# Editing a minibinder against UPF0248 protein ENV88_05920

The target was the UPF0248 protein ENV88_05920 from Thermofilaceae.

Target sequence: MKDFFSRVLWDSSLDREKVWVRYISRGSARGYEEFTGADVLRVARDGVVVSKGSAEKYIPYHRIVEIRYGGKEGRVIFLKSEGIYGFRP

Starting binder sequence: SLEEALEELRDLMAQGGDPERVLANQFVEDMREAKSKADKREIFEDFKEDAPPPEATESPEYKRIVRRIKRELQ

All structures and effects described here were computed, not measured by experiment.

## Step 1

Under p.Asp46Trp + p.Glu49Thr + p.Asp50Phe, predicted binding was far worse than for the baseline (the best design so far, initially the starting binder). Binder Asp46 and Glu49 had formed salt bridges with target Arg26 and Arg63, while Asp50 had paired with target Arg63 and hydrogen-bonded to His62. The variant could not be placed reliably, plausibly because neutral side chains could not replace these charge pairs. It was discarded.

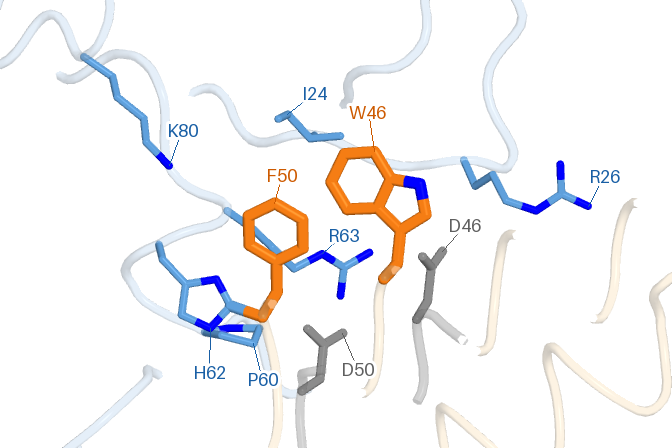
Edits p.Asp46Trp + p.Asp50Phe near target Arg26, His62 and Arg63, with old side chains gray, new ones orange and target residues blue. These views use one predicted model apiece and draw its polar contacts as dashes; the text follows the consensus of the predictions, so the two can differ.

## Step 2

Next to the baseline, the p.Pro54Phe variant was predicted to bind better. Pro54, in a binder loop, had made no lasting target contact. Phenylalanine rested against target Tyr58, and binder Pro19 gained contact with target Ala44. The new ring probably extended the nonpolar cover that binder Pro19, Val22 and Leu23 already gave the tyrosine. The edit was kept.

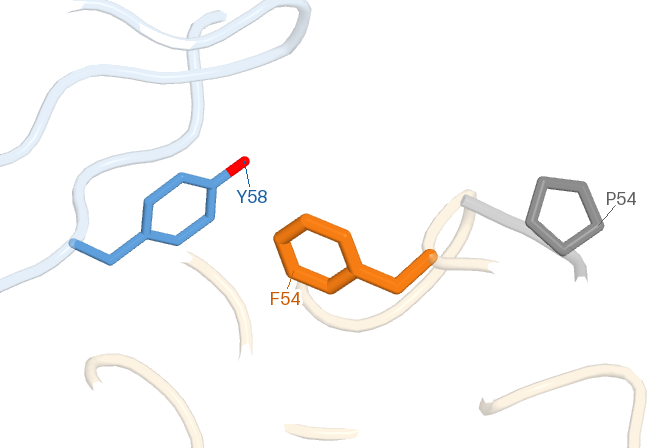
Edit p.Pro54Phe beside target Tyr58, with the old binder superimposed on the new pose.

## Step 3

The edit p.Ala24Phe impaired predicted binding and was dropped. Neither side chain at this helix 2 position steadily touched the target, although binder Asp46 gained a hydrogen bond to the backbone of target Arg26. The contacts did not explain the decline.

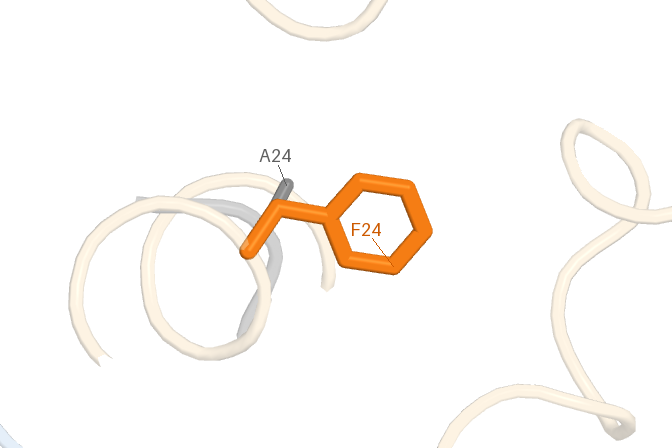
Edit p.Ala24Phe, with no target residue close enough to draw.

## Step 4

Where p.Leu23Phe was made, modelled affinity was roughly preserved. Both side chains reached from helix 2 to target Tyr58. Binder Pro52 gained contact with that tyrosine while Phe54 lost it, and binder Asp46 lost its packing and backbone hydrogen bond with target Arg63. The larger residue seemed to rearrange contacts without net benefit, and Leu23 stayed.

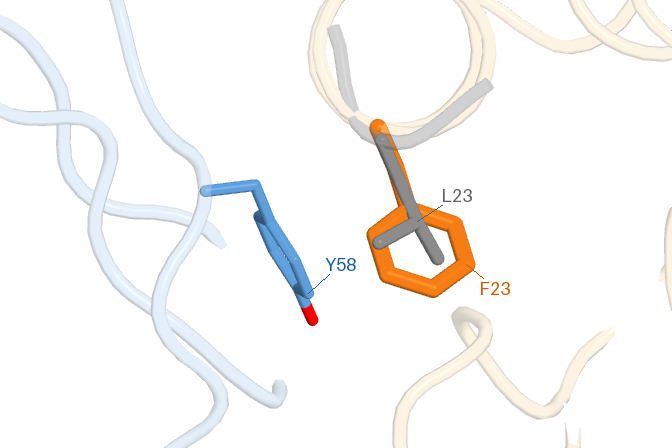
Edit p.Leu23Phe beside target Tyr58.

## Step 5

Relative to the baseline, p.Asp18Trp + p.Gln26Tyr + p.Glu49Leu was expected to bind far worse. In helix 2, Asp18 had formed a salt bridge with target Arg42, and Gln26 a hydrogen bond to the backbone of target Tyr58. In helix 3, Glu49 had paired with target Arg26 and Arg63. No dependable binding arrangement emerged, perhaps because the more hydrophobic replacements suited these polar partners poorly. All three were rejected.

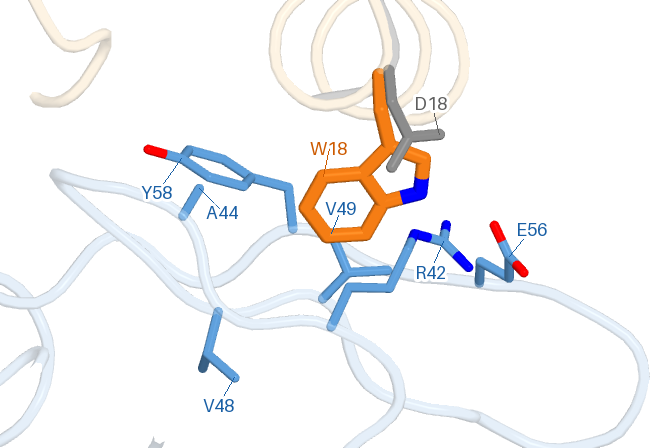
Edit p.Asp18Trp near target Arg42, Val49 and Glu56, with the variant superimposed on the earlier pose.

## Step 6

Following p.Ala14Lys + p.Gln15Glu + p.Pro53Tyr, computed affinity decreased, and the baseline stood. Positions 14 and 15 in helix 1 had no stable target contact before or after. Loop residue Pro53 had touched target Asp46, whereas tyrosine met target His62. Packing against target Arg26, Arg42 and Ala44 was also lost, despite a new hydrogen bond to the Arg26 backbone. The binder may have shifted, but no edit could be singled out.

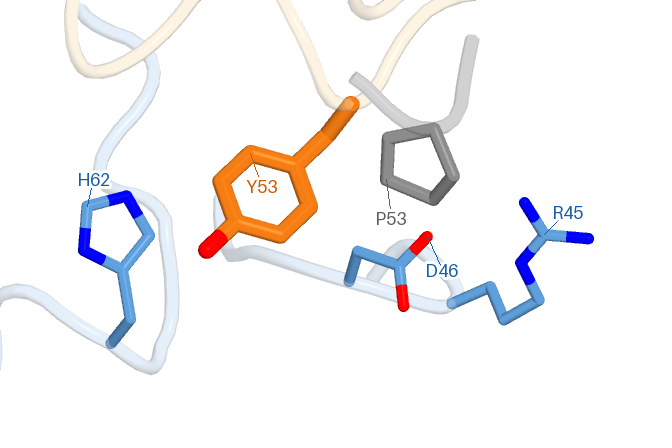
Edit p.Pro53Tyr near target Arg45, Asp46 and His62.

## Step 7

Under p.Met13Leu + p.Gln26Asp + p.Phe54Ile, predicted binding was far worse, and the set was discarded. Met13 in helix 1 had lacked a steady partner, but Gln26 had engaged target Lys57 and the Tyr58 backbone, and Phe54 had leaned on that tyrosine. The variant's placement was uncertain. Losing the amide's hydrogen-bond donor, the aromatic ring or both could have been responsible.

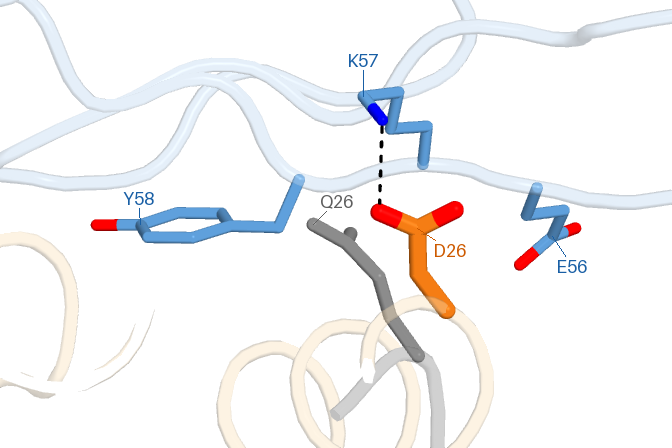
Edit p.Gln26Asp near target Glu56, Lys57 and Tyr58.

## Step 8

Next to the baseline, the p.Pro19Met variant was modelled to bind worse. Methionine in helix 2 retained proline's contacts with target Ala44 and Tyr58 and added Val49, but neighbouring binder Asp18 stopped packing against target Arg42. Compact, rigid proline may have seated this part of the helix better, and it was retained.

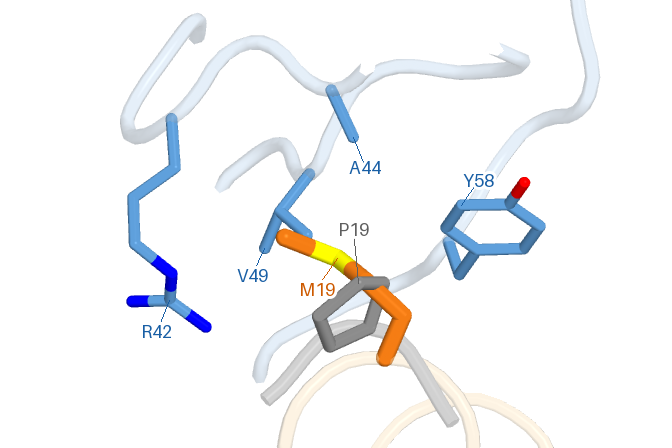
Edit p.Pro19Met among target Arg42, Ala44, Val49 and Tyr58.

## Step 9

The combination p.Glu42Tyr + p.Asp46Lys + p.Asp50Tyr greatly impaired predicted binding and was rejected. Along helix 3, Glu42 had touched target Arg26, Asp46 had paired with target Arg26 and Arg63, and Asp50 had engaged target Pro60, His62 and Arg63. No reliable complex was obtained. As in step 1, removing acids from this basic patch was a likely cause, and lysine may have added repulsion.

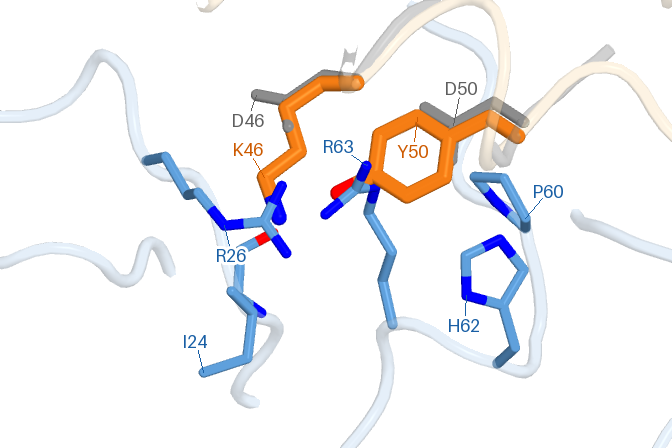
Edits p.Asp46Lys + p.Asp50Tyr near target Arg26, His62 and Arg63, with the variant superimposed on the earlier pose.

## Step 10

Where p.Gln26Asn was made, predicted affinity climbed. Asparagine in helix 2 kept glutamine's contact with target Lys57 and its hydrogen bond to the Tyr58 backbone, and also bonded to the backbone of target Glu56. The shorter amide apparently fitted this strand better. Although binder Glu42 lost contact with target Arg26, the variant became the baseline.

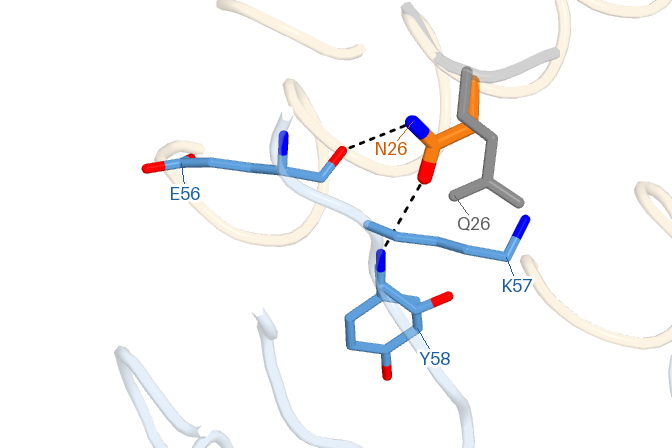
Edit p.Gln26Asn alongside target Glu56, Lys57 and Tyr58.

## Step 11

Relative to the baseline, p.Gly16Ala was predicted to bind far better, and it was carried forward. Neither residue in helix 1 held a target contact, and the only interface change was that binder Asp46 stopped packing against target Arg26. The contacts therefore left the gain unexplained. Alanine is less flexible and favors helices more than glycine, so it may have steadied the binder's fold.

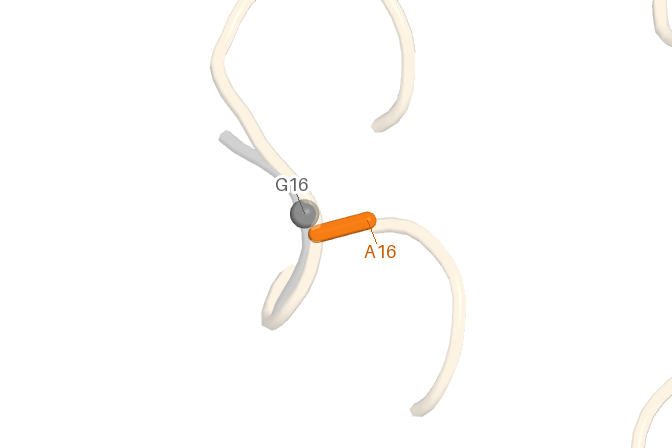
Edit p.Gly16Ala, with no target residue near enough to show.

## Step 12

Following p.Asp18Ser + p.Leu23Phe + p.Glu49Ser, computed affinity decreased sharply, and the baseline was unchanged. Ser18 hydrogen-bonded to target Arg42 in place of a salt bridge. Ser49 made a backbone hydrogen bond with target His62 but gave up the salt bridges to Arg26 and Arg63. With Phe23 on target Tyr58, binder Phe54 again lost contact there. Since p.Leu23Phe alone had been about neutral in an earlier baseline, the missing charges were the likelier cause.

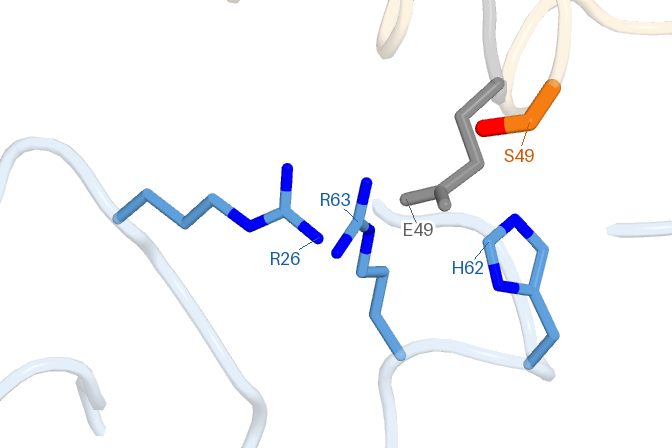
Edit p.Glu49Ser near target Arg26, His62 and Arg63.

## Step 13

Under p.Ala5Pro + p.Glu42Arg + p.Pro52Arg, predicted binding was better, and all three edits entered the baseline. The binder's new Arg42 in helix 3 lay against target Arg26, which lost its salt bridge with binder Glu49. Position 5 in helix 1 and position 52 in helix 3 had no persistent target contacts in either design. These changes did not reveal which edit helped.

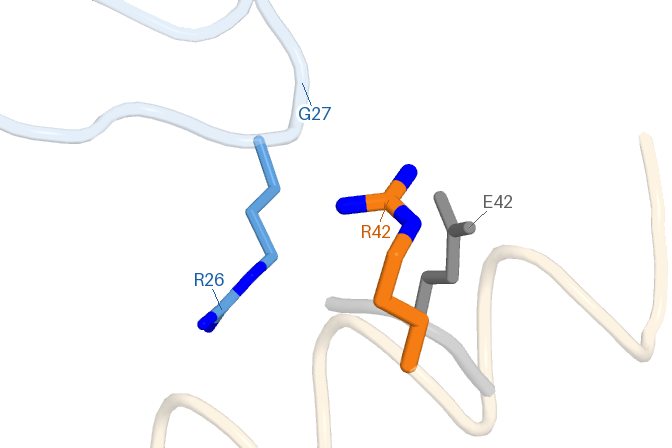
Edit p.Glu42Arg near target Arg26 and Gly27.

## Step 14

Next to the baseline, the p.Arg42Glu variant was expected to bind about equally well. Glutamate only grazed target Arg26, where arginine had packed. That contact thus seemed dispensable, suggesting that the previous gain owed more to binder Pro5, Arg52 or both. The binder kept Arg42.

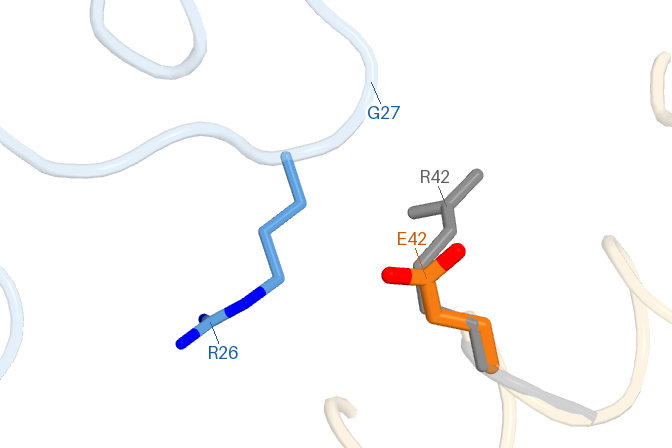
Edit p.Arg42Glu near target Arg26 and Gly27.

## Step 15

The edit p.Phe54Pro severely impaired modelled binding. Restoring proline removed this loop position's contact with target Tyr58, and adjacent binder Pro53 lost its backbone hydrogen bond to target Arg45. The result agreed with step 2 and suggested that phenylalanine also helped position the loop. Phe54 stayed.

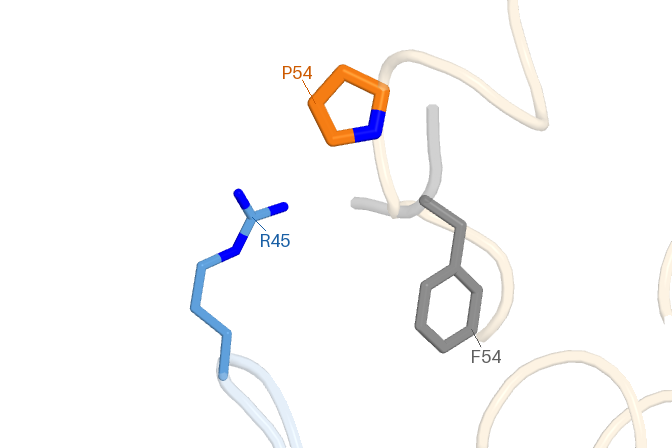
Edit p.Phe54Pro near target Arg45, with the old binder superimposed on the new pose.

## Step 16

Where p.Leu23Gly was made, predicted affinity fell steeply, so leucine was retained. Leucine had pressed against target Tyr58, which glycine scarcely reached. Given that phenylalanine had been tolerated, the position appeared to need hydrophobic bulk, although glycine may also have loosened helix 2.

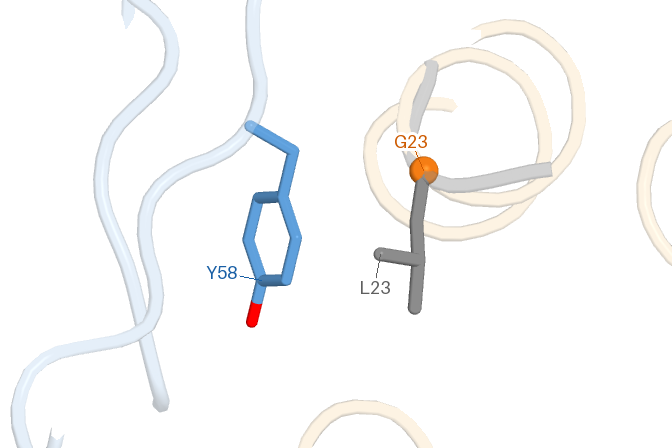
Edit p.Leu23Gly beside target Tyr58.

## Step 17

Relative to the baseline, p.Pro5Ala + p.Asn26Gln + p.Phe54Pro was computed to bind far worse and was rejected. Binder position 5 still had no steady partner, Gln26 lacked the hydrogen bond to the target's Glu56 backbone, and Pro54 no longer held target Tyr58. Helix 2 also lost packing with target Arg42 and Ala44 and a salt bridge to Glu56. New hydrogen bonds from binder Asp46 to the backbone of target Arg26 and Gly27 did not compensate. Judging by step 15, losing Phe54 could have sufficed.

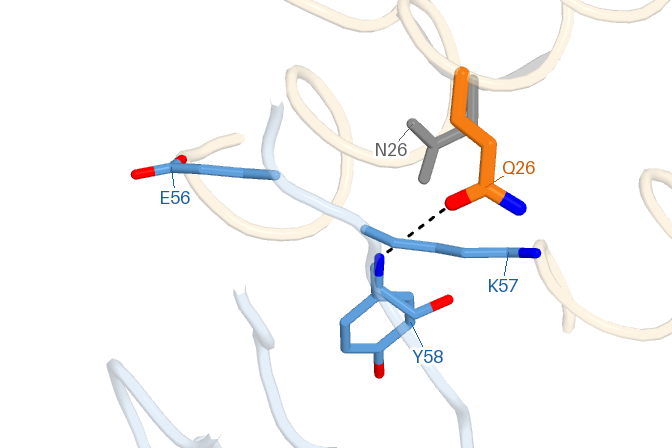
Edit p.Asn26Gln alongside target Glu56, Lys57 and Tyr58.

## Step 18

Following p.Asp18His, predicted affinity decreased, and the edit was dropped. Histidine in helix 2 still touched target Arg42 and gained a hydrogen bond to target Glu56. However, the salt bridge to that arginine disappeared, as did one between binder Arg21 and target Glu56. A hydrogen bond was probably a poor substitute for these charge pairs.

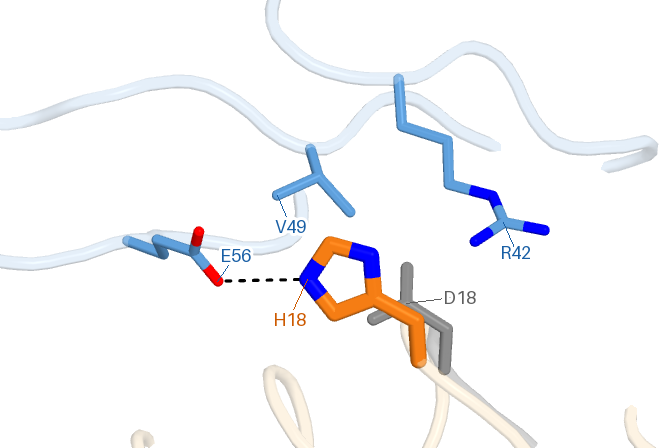
Edit p.Asp18His near target Arg42, Val49 and Glu56.

## The resulting design and the target's preferences

The best design was the one reached in step 13, which was predicted to bind far better than the start and had a confidently modelled interface. It carried p.Ala5Pro + p.Gly16Ala + p.Gln26Asn + p.Glu42Arg + p.Pro52Arg + p.Pro54Phe.

Final binder sequence: SLEEPLEELRDLMAQAGDPERVLANNFVEDMREAKSKADKRRIFEDFKEDARPFEATESPEYKRIVRRIKRELQ

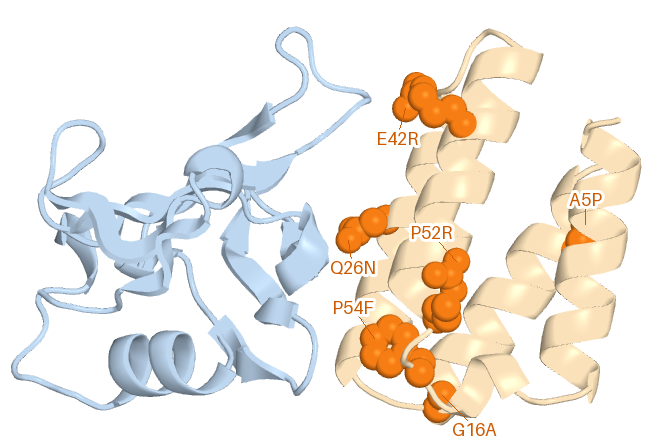
The final complex, with the target pale blue, the binder pale orange and side chains that differ from the start as orange spheres.

The predictions favored a hydrophobic cluster around target Tyr58, built from binder Pro19, Val22, a bulky residue at 23 and Phe54. Beside it, they preferred a short amide, Asn26, bonded to the backbone of target Glu56 and Tyr58. They also favored acids facing the target's arginines: binder Asp18 opposite target Arg42, and binder Asp46, Glu49 and Asp50, tested only in combinations, at the patch formed by target Arg26, His62 and Arg63. Outside the contact surface, alanine was strongly preferred to glycine at binder position 16. Binder position 42 accepted either arginine or glutamate.

The binder changes to avoid, according to the predictions, were replacing the acids at 18, 46, 49 and 50 with neutral or positive residues, removing bulk at 23 or 54, and introducing methionine at 19 or phenylalanine at 24.